Client: A tyrosine sits among the largely hydrophobic helices of this site on phosphoenolpyruvate protein kinase from Pseudomonadota. What does such a surface want from a 92-residue minibinder?

The target sequence is: MTRSGTWQLHRRSIKIALLVGTLLAAINYGDKILTGSMLATDWIKLILTYFVPYAVATYSAWSTLKTK

The starting design is: SELASMKADIEANHVSLASQFAEVPATPDSVSPATLRAQLTQLNRDEKDFLKEQRVRIKRVLRGAPKLAKLIVKLFNEAIDLLDEQIEDLQN

In silico complex, binder last:
């Protein structure tokens, strides 16, 4: 029971982070990746592009479980 | 160019969402459940609304590549649907 409910919310959080992060990163850094002009700071920014949607989605999921 | 504007808006939105998320309590026990859910609902709505805007803009940017546009729009739709599910759960 807990495995099923927690797993579904965890899967959704991962999907949101991957979809949102990949979409925004592709728009922001896709050209630099293809031309090989990514700087070290660009890679850090790319990682951060995934972090915020992941953190928001994960905390939202836990708040849903915790407040029920 | 529209692509350059999208890049700038994506960075601004990232900063805005990070700032709003930083205002959410790190310890959920410090606020009422209703207040926490309202804060998170607004964050998820803002992210959803932003994605809807970029979906329209990327369709224009990719007019010359309709197969790629169709794929990207489909991925935007999936992300928006997942955010709608999360918003519904926060409100229930």
């Amino acid at each position: 029971m807990t495995r099923s409910g927690t797993w579904q919310l965890h899967r959704r959080s991962i999907k949101i982070a991957l979809l949102v992060g990949t979409l925004l990163a592709a728009i922001n850094y896709g050209d630099k990746i293809l031309t090989g002009s990514m700087l070290a700071t660009d890679w850090i920014k790319l990682i951060l592009t995934y972090f915020v949607p992941y953190a928001v989605a994960t905390y939202s999921a836990w708040s849903t479980l915790k407040t029920k | 160019s529209e692509l350059a504007s999208m890049k700038a808006d994506i960075e601004a939105n990232h900063v805005s969402l990070a700032s709003q998320f930083a205002e959410v309590p790190a310890t959920p026990d410090s606020v009422s459940p209703a207040t926490l859910r309202a804060q998170l609902t607004q964050l998820n709505r803002d992210e959803k609304d932003f994605l809807k805007e970029q979906r329209v803009r990327i369709k224009r940017v990719l007019r010359g590549a309709p197969k790629l546009a169709k794929l990207i729009v489909k991925l935007f739709n999936e992300a928006i649907d997942l955010l709608d599910e999360q918003i519904e759960d926060l409100q229930n």

Consultant: That tyrosine is the target's Tyr59. The binder's first two helices reach both it and target Ile27, while the third runs along the target from Arg12 to Ile27. All structures and binding outcomes here are computational estimates, and none has been measured.

Client: In the first trial, does the M6Y variant bind less or more avidly than the starting design?

Consultant: Less avidly, by prediction. Met6, in binder helix 1, rests against target Ile27, whereas tyrosine finds no steady partner. A flexible side chain may fit here better than a rigid ring.

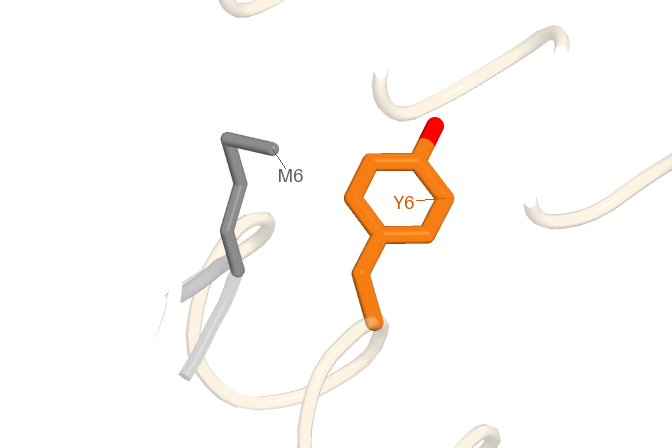
M6Y is shown with the old side chain gray and the new one orange; target residues, blue in close-ups, are too distant to appear here. In every panel, a dashed line is a polar contact in that particular model; the text follows the consensus of the predictions, so the two can differ.

Client: Is it true that I10N/A26H/L36S would leave binding unaffected?

Consultant: Yes, essentially unaffected in the model. Binder Asn10 hydrogen-bonds to target Asn28 but gives up isoleucine's contacts with Leu24 and Ile27. Binder His26 settles against target Tyr59, while Ser36 loses Tyr59 and Ser63. Gains and losses may cancel, and the starting design stays.

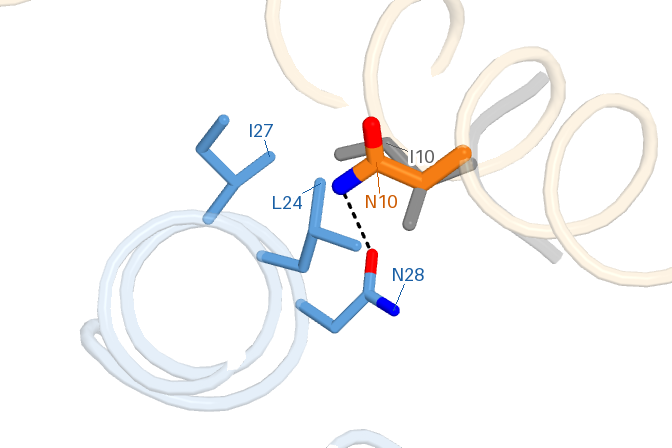
I10N is shown with target Leu24, Ile27 and Asn28.

Client: Is I72F a gain-of-affinity substitution?

Consultant: No, predicted affinity is about unchanged. Ile72, in binder helix 3, only grazes target Leu23. Phenylalanine lies against Leu23, Ala26 and Ile27, but the added contact brings no evident benefit.

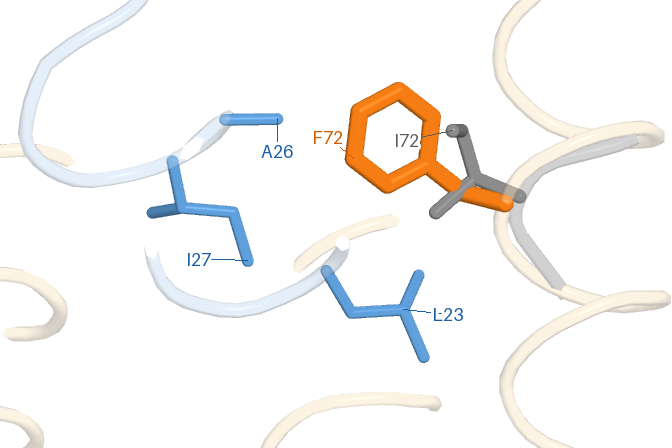
I72F is shown with target Leu23, Ala26 and Ile27.

Client: After I72Q, how well does this binder bind?

Consultant: Probably about as well as before, the model suggests. Glutamine just brushes target Leu23, Ala26 and Ile27. With aromatic and polar replacements both tolerated, this position seems to contribute little.

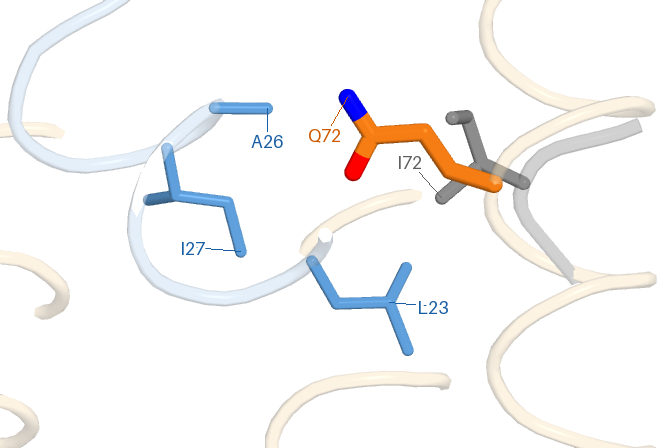
I72Q is shown with target Leu23, Ala26 and Ile27.

Client: Does the L83R variant bind less or more avidly than the best design so far?

Consultant: Less avidly, as computed. Leu83, in binder helix 3, sits against target Ile16, whereas arginine only skims Ile16, Pro53, Val56 and Ala57. A charge among these nonpolar residues probably costs more than the new hydrogen bond from binder Gln86 to the target backbone repays.

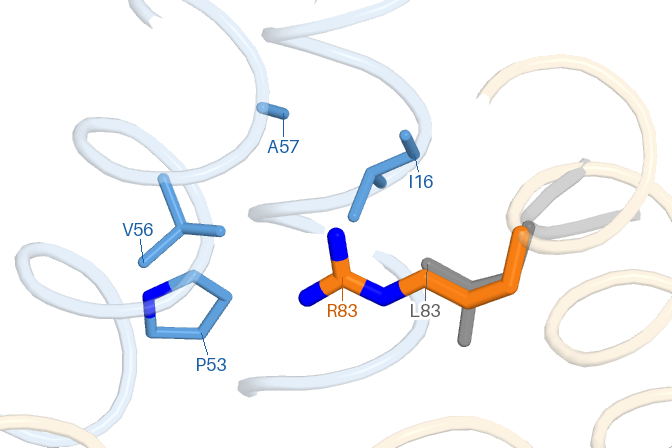
L83R is shown with target Ile16, Pro53, Val56 and Ala57.

Client: Would H14L leave binding unaffected?

Consultant: No, predicted binding rises, making this the best design so far. His14, in binder helix 1, touches target Leu48 and Val52; leucine keeps both and adds Thr49. Nearby, binder Leu17 gains target Val56, and binder Ala18 gains Val52. This greasy patch plausibly prefers leucine to a polar ring.

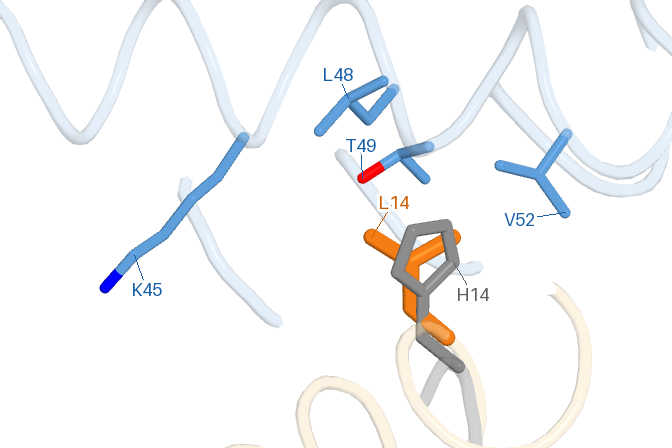
H14L is shown with target Lys45, Leu48, Thr49 and Val52.

Client: On that new background, is L14V a gain-of-affinity substitution?

Consultant: No, modelled affinity holds about level. Valine keeps target Leu48 and Val52 but loses Thr49, so nonpolar character may matter more than that extra contact. Binder Leu14 stays.

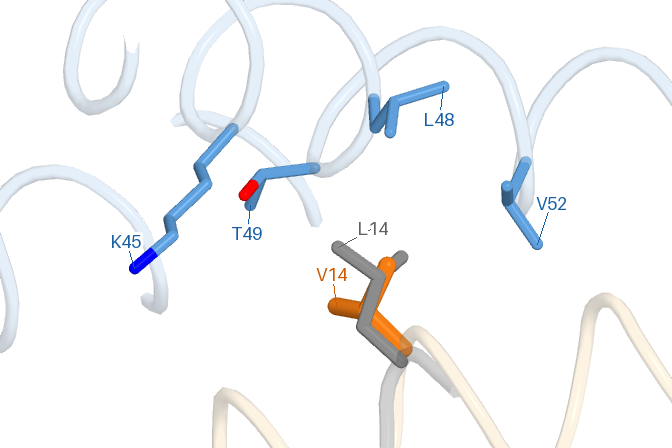
L14V is shown with target Lys45, Leu48, Thr49 and Val52.

Client: How well does the design bind after L36Q?

Consultant: It is expected to bind about as well as before. Leu36, in binder helix 2, leans on target Tyr59 and Ser63, while glutamine scarcely reaches Tyr59. Those leucine contacts appear dispensable.

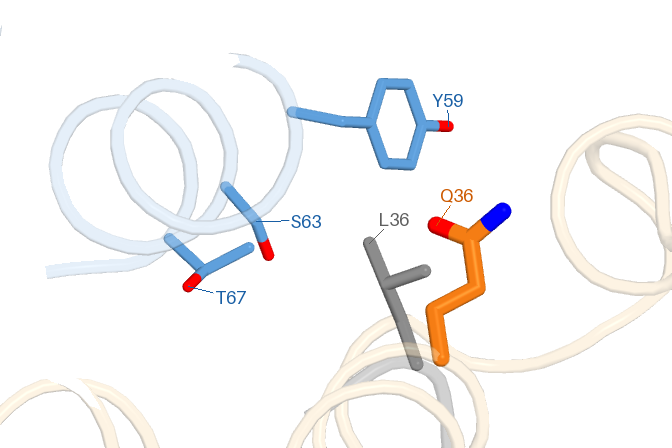
L36Q is shown with target Tyr59, Ser63 and Thr67.

Client: Does R37H/F50I/I58P bind less or more avidly than the best design so far?

Consultant: Less avidly, the prediction says. Binder His37 keeps arginine's hydrogen bond to target Thr67 and adds bonding to Ser63. However, binder Ile50 loses a faint touch on target Leu24, Pro58 loses target Ile27, and binder Leu14 leaves target Leu48 and Val52. Proline may distort helix 2, but this trial cannot separate the substitutions.

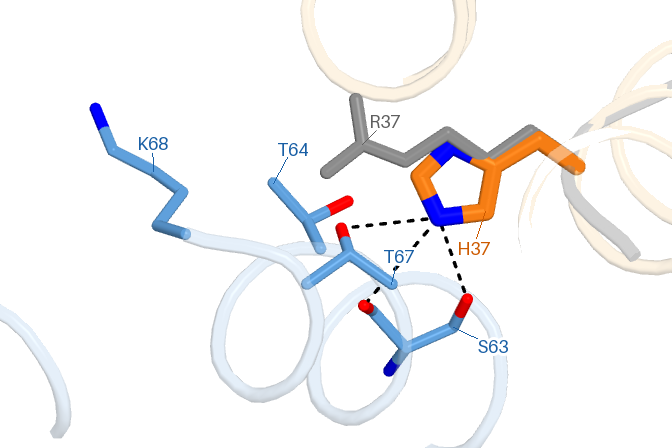
R37H is shown with target Ser63, Thr64, Thr67 and Lys68.

Client: Is it true that F21L/A65Q/K70R would leave binding unaffected?

Consultant: Yes, predicted binding is essentially the same. Leucine at binder position 21 meets target Ala55, Val56 and Tyr59, as phenylalanine does, although some neighbouring helix 1 contacts lapse. Binder positions 65 and 70 have no lasting target contact before or after.

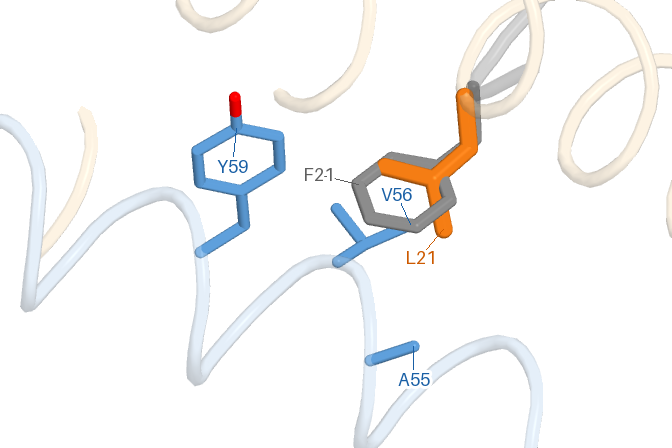
F21L is shown with target Ala55, Val56 and Tyr59.

Client: Is P25V a gain-of-affinity substitution?

Consultant: Yes, computed affinity improves, and it joins H14L in the best design so far. Binder Pro25 makes a backbone hydrogen bond to target Tyr59; valine instead nestles against that residue. Nonpolar contact with the ring, or a more regular helix 1, may outweigh binder Pro33 losing target Thr67 and binder Leu36 losing Tyr59.

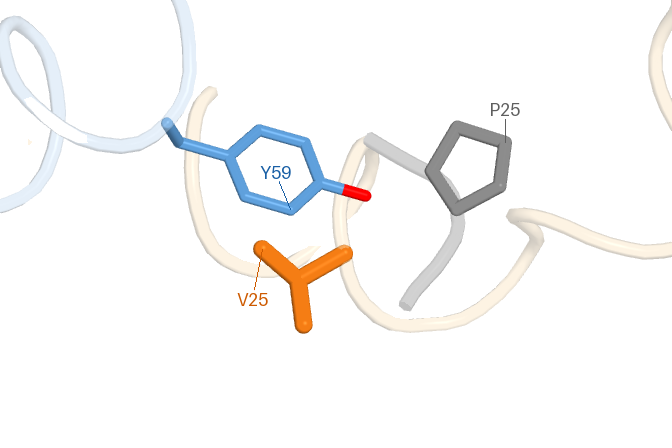
P25V is shown with target Tyr59.

Client: After K7M, how well does this binder bind?

Consultant: Probably much as before, by the model's estimate. Binder Lys7 touches target Asn28 and forms a salt bridge with Asp31. Methionine forfeits the bridge but stays against Asn28, adding a backbone hydrogen bond that may compensate. Lys7 is retained.

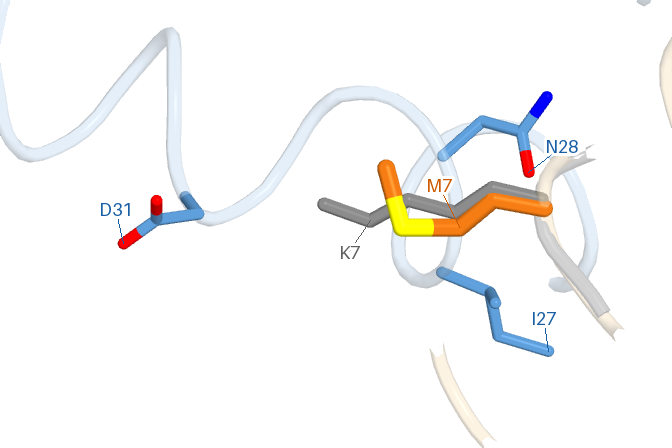
K7M is shown with target Ile27, Asn28 and Asp31.

Client: Does the I58K variant bind less or more avidly than the best design so far?

Consultant: Far less avidly, by prediction. Ile58, in binder helix 2, lies against target Ile27. With lysine, the binder cannot be placed reliably, so its contacts are unknown. Putting a charge in a hydrophobic spot may upset the interface or the binder's own fold.

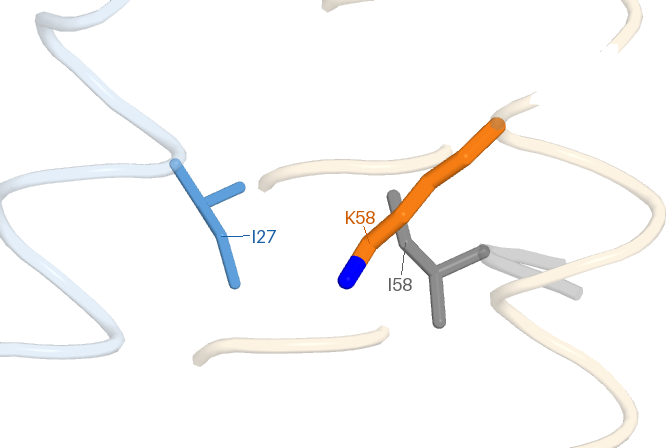
I58K is shown with target Ile27.

Client: Would P28M leave binding unaffected?

Consultant: Yes, essentially, as modelled. Pro28, in a binder loop, has no stable target contact in this design. Methionine reaches target Tyr59, but binder Leu40 loses it, perhaps an even exchange.

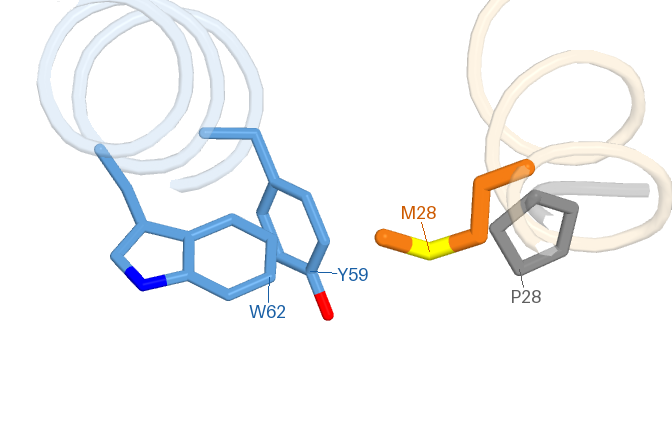
P28M is shown with target Tyr59 and Trp62.

Client: Is F21Y a gain-of-affinity substitution?

Consultant: No, it reduces predicted affinity. Both rings meet target Ala55, Val56 and Tyr59, so the contacts do not explain the drop. The added hydroxyl may be costly to bury where phenylalanine and leucine are tolerated.

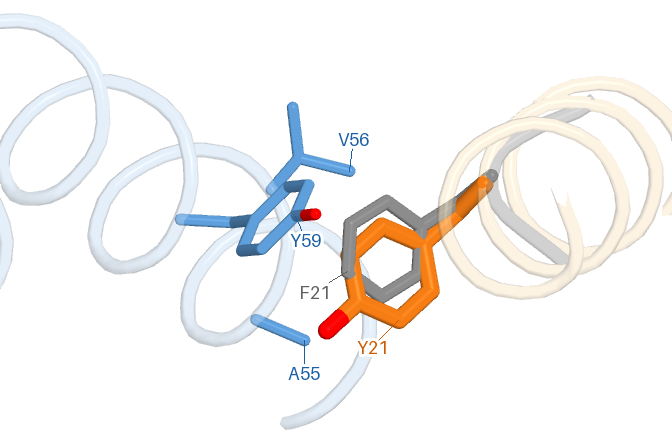
F21Y is shown with target Ala55, Val56 and Tyr59.

Client: After E11D/L17Q/L75R, how well does this binder bind?

Consultant: Probably better than before, the predictions indicate, and all three are carried forward. Binder position 11 trades a salt bridge with target Lys45 for a hydrogen bond to Asn28. Binder Gln17 loosens leucine's hold on target Val52 and Val56, while Arg75 keeps target Leu19 and Leu23, presumably through its hydrocarbon stem. Binder Lys7 also gains a hydrogen bond to target Asn28's backbone, and binder Phe50 closes on target Leu24. No single substitution can take the credit.

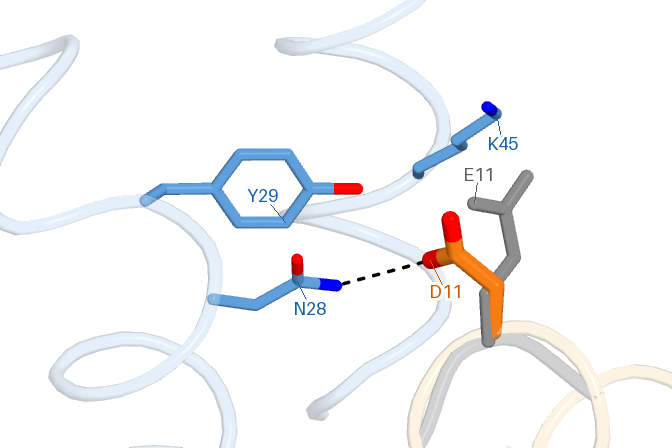
E11D is shown with target Asn28, Tyr29 and Lys45.

Client: Does the Q86M variant bind less or more avidly than that design?

Consultant: About equally avidly, as computed, so glutamine stays. Gln86, in binder helix 3, contacts target Ala57 and Ser60. Methionine adds Arg12 and Ala61, yet the broader contact yields no clear advantage.

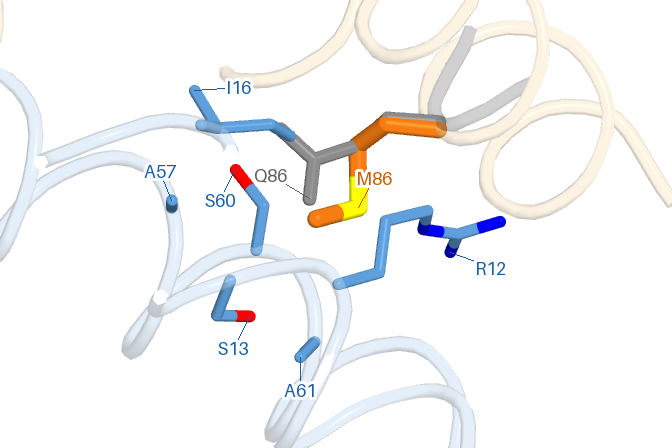
Q86M is shown with target Arg12, Ser13, Ile16, Ala57, Ser60 and Ala61.

Client: Which design is best overall?

Consultant: The one carrying E11D/H14L/L17Q/P25V/L75R, which is predicted to bind far better than the start, with a confidently modelled interface.

Its sequence is: SELASMKADIDANLVSQASQFAEVVATPDSVSPATLRAQLTQLNRDEKDFLKEQRVRIKRVLRGAPKLAKLIVKRFNEAIDLLDEQIEDLQN

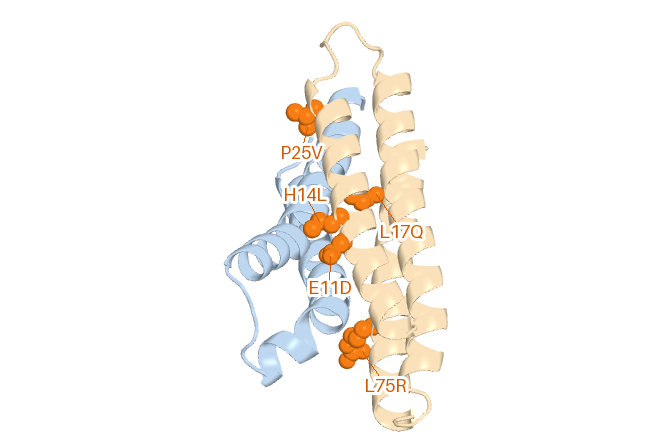
The whole final complex is shown with the target pale blue, the binder pale orange and the side chains that differ from the start as orange spheres.

Client: So what does this target want from a binder?

Consultant: The predictions favor a hydrophobic face with polar support. On the binder, that means leucine or valine at position 14 against target Leu48 and Val52, a nonpolar side chain at 21 and valine at 25 against target Tyr59, Met6 and Ile58 against target Ile27, and Leu83 against target Ile16.

The modelled polar links, mostly untested individually, join binder Lys7 and Asp11 to target Asn28, binder Arg37 to target Thr67, binder Asn44 to target Ser60, and binder Asp89 to target Arg12. Binder positions 36 and 72 are permissive, and extra contact from 28, 72 or 86 earns little.

The predictions favor avoiding tyrosine at binder positions 6 and 21, positive charge at 83 and especially 58, and possibly proline at 58.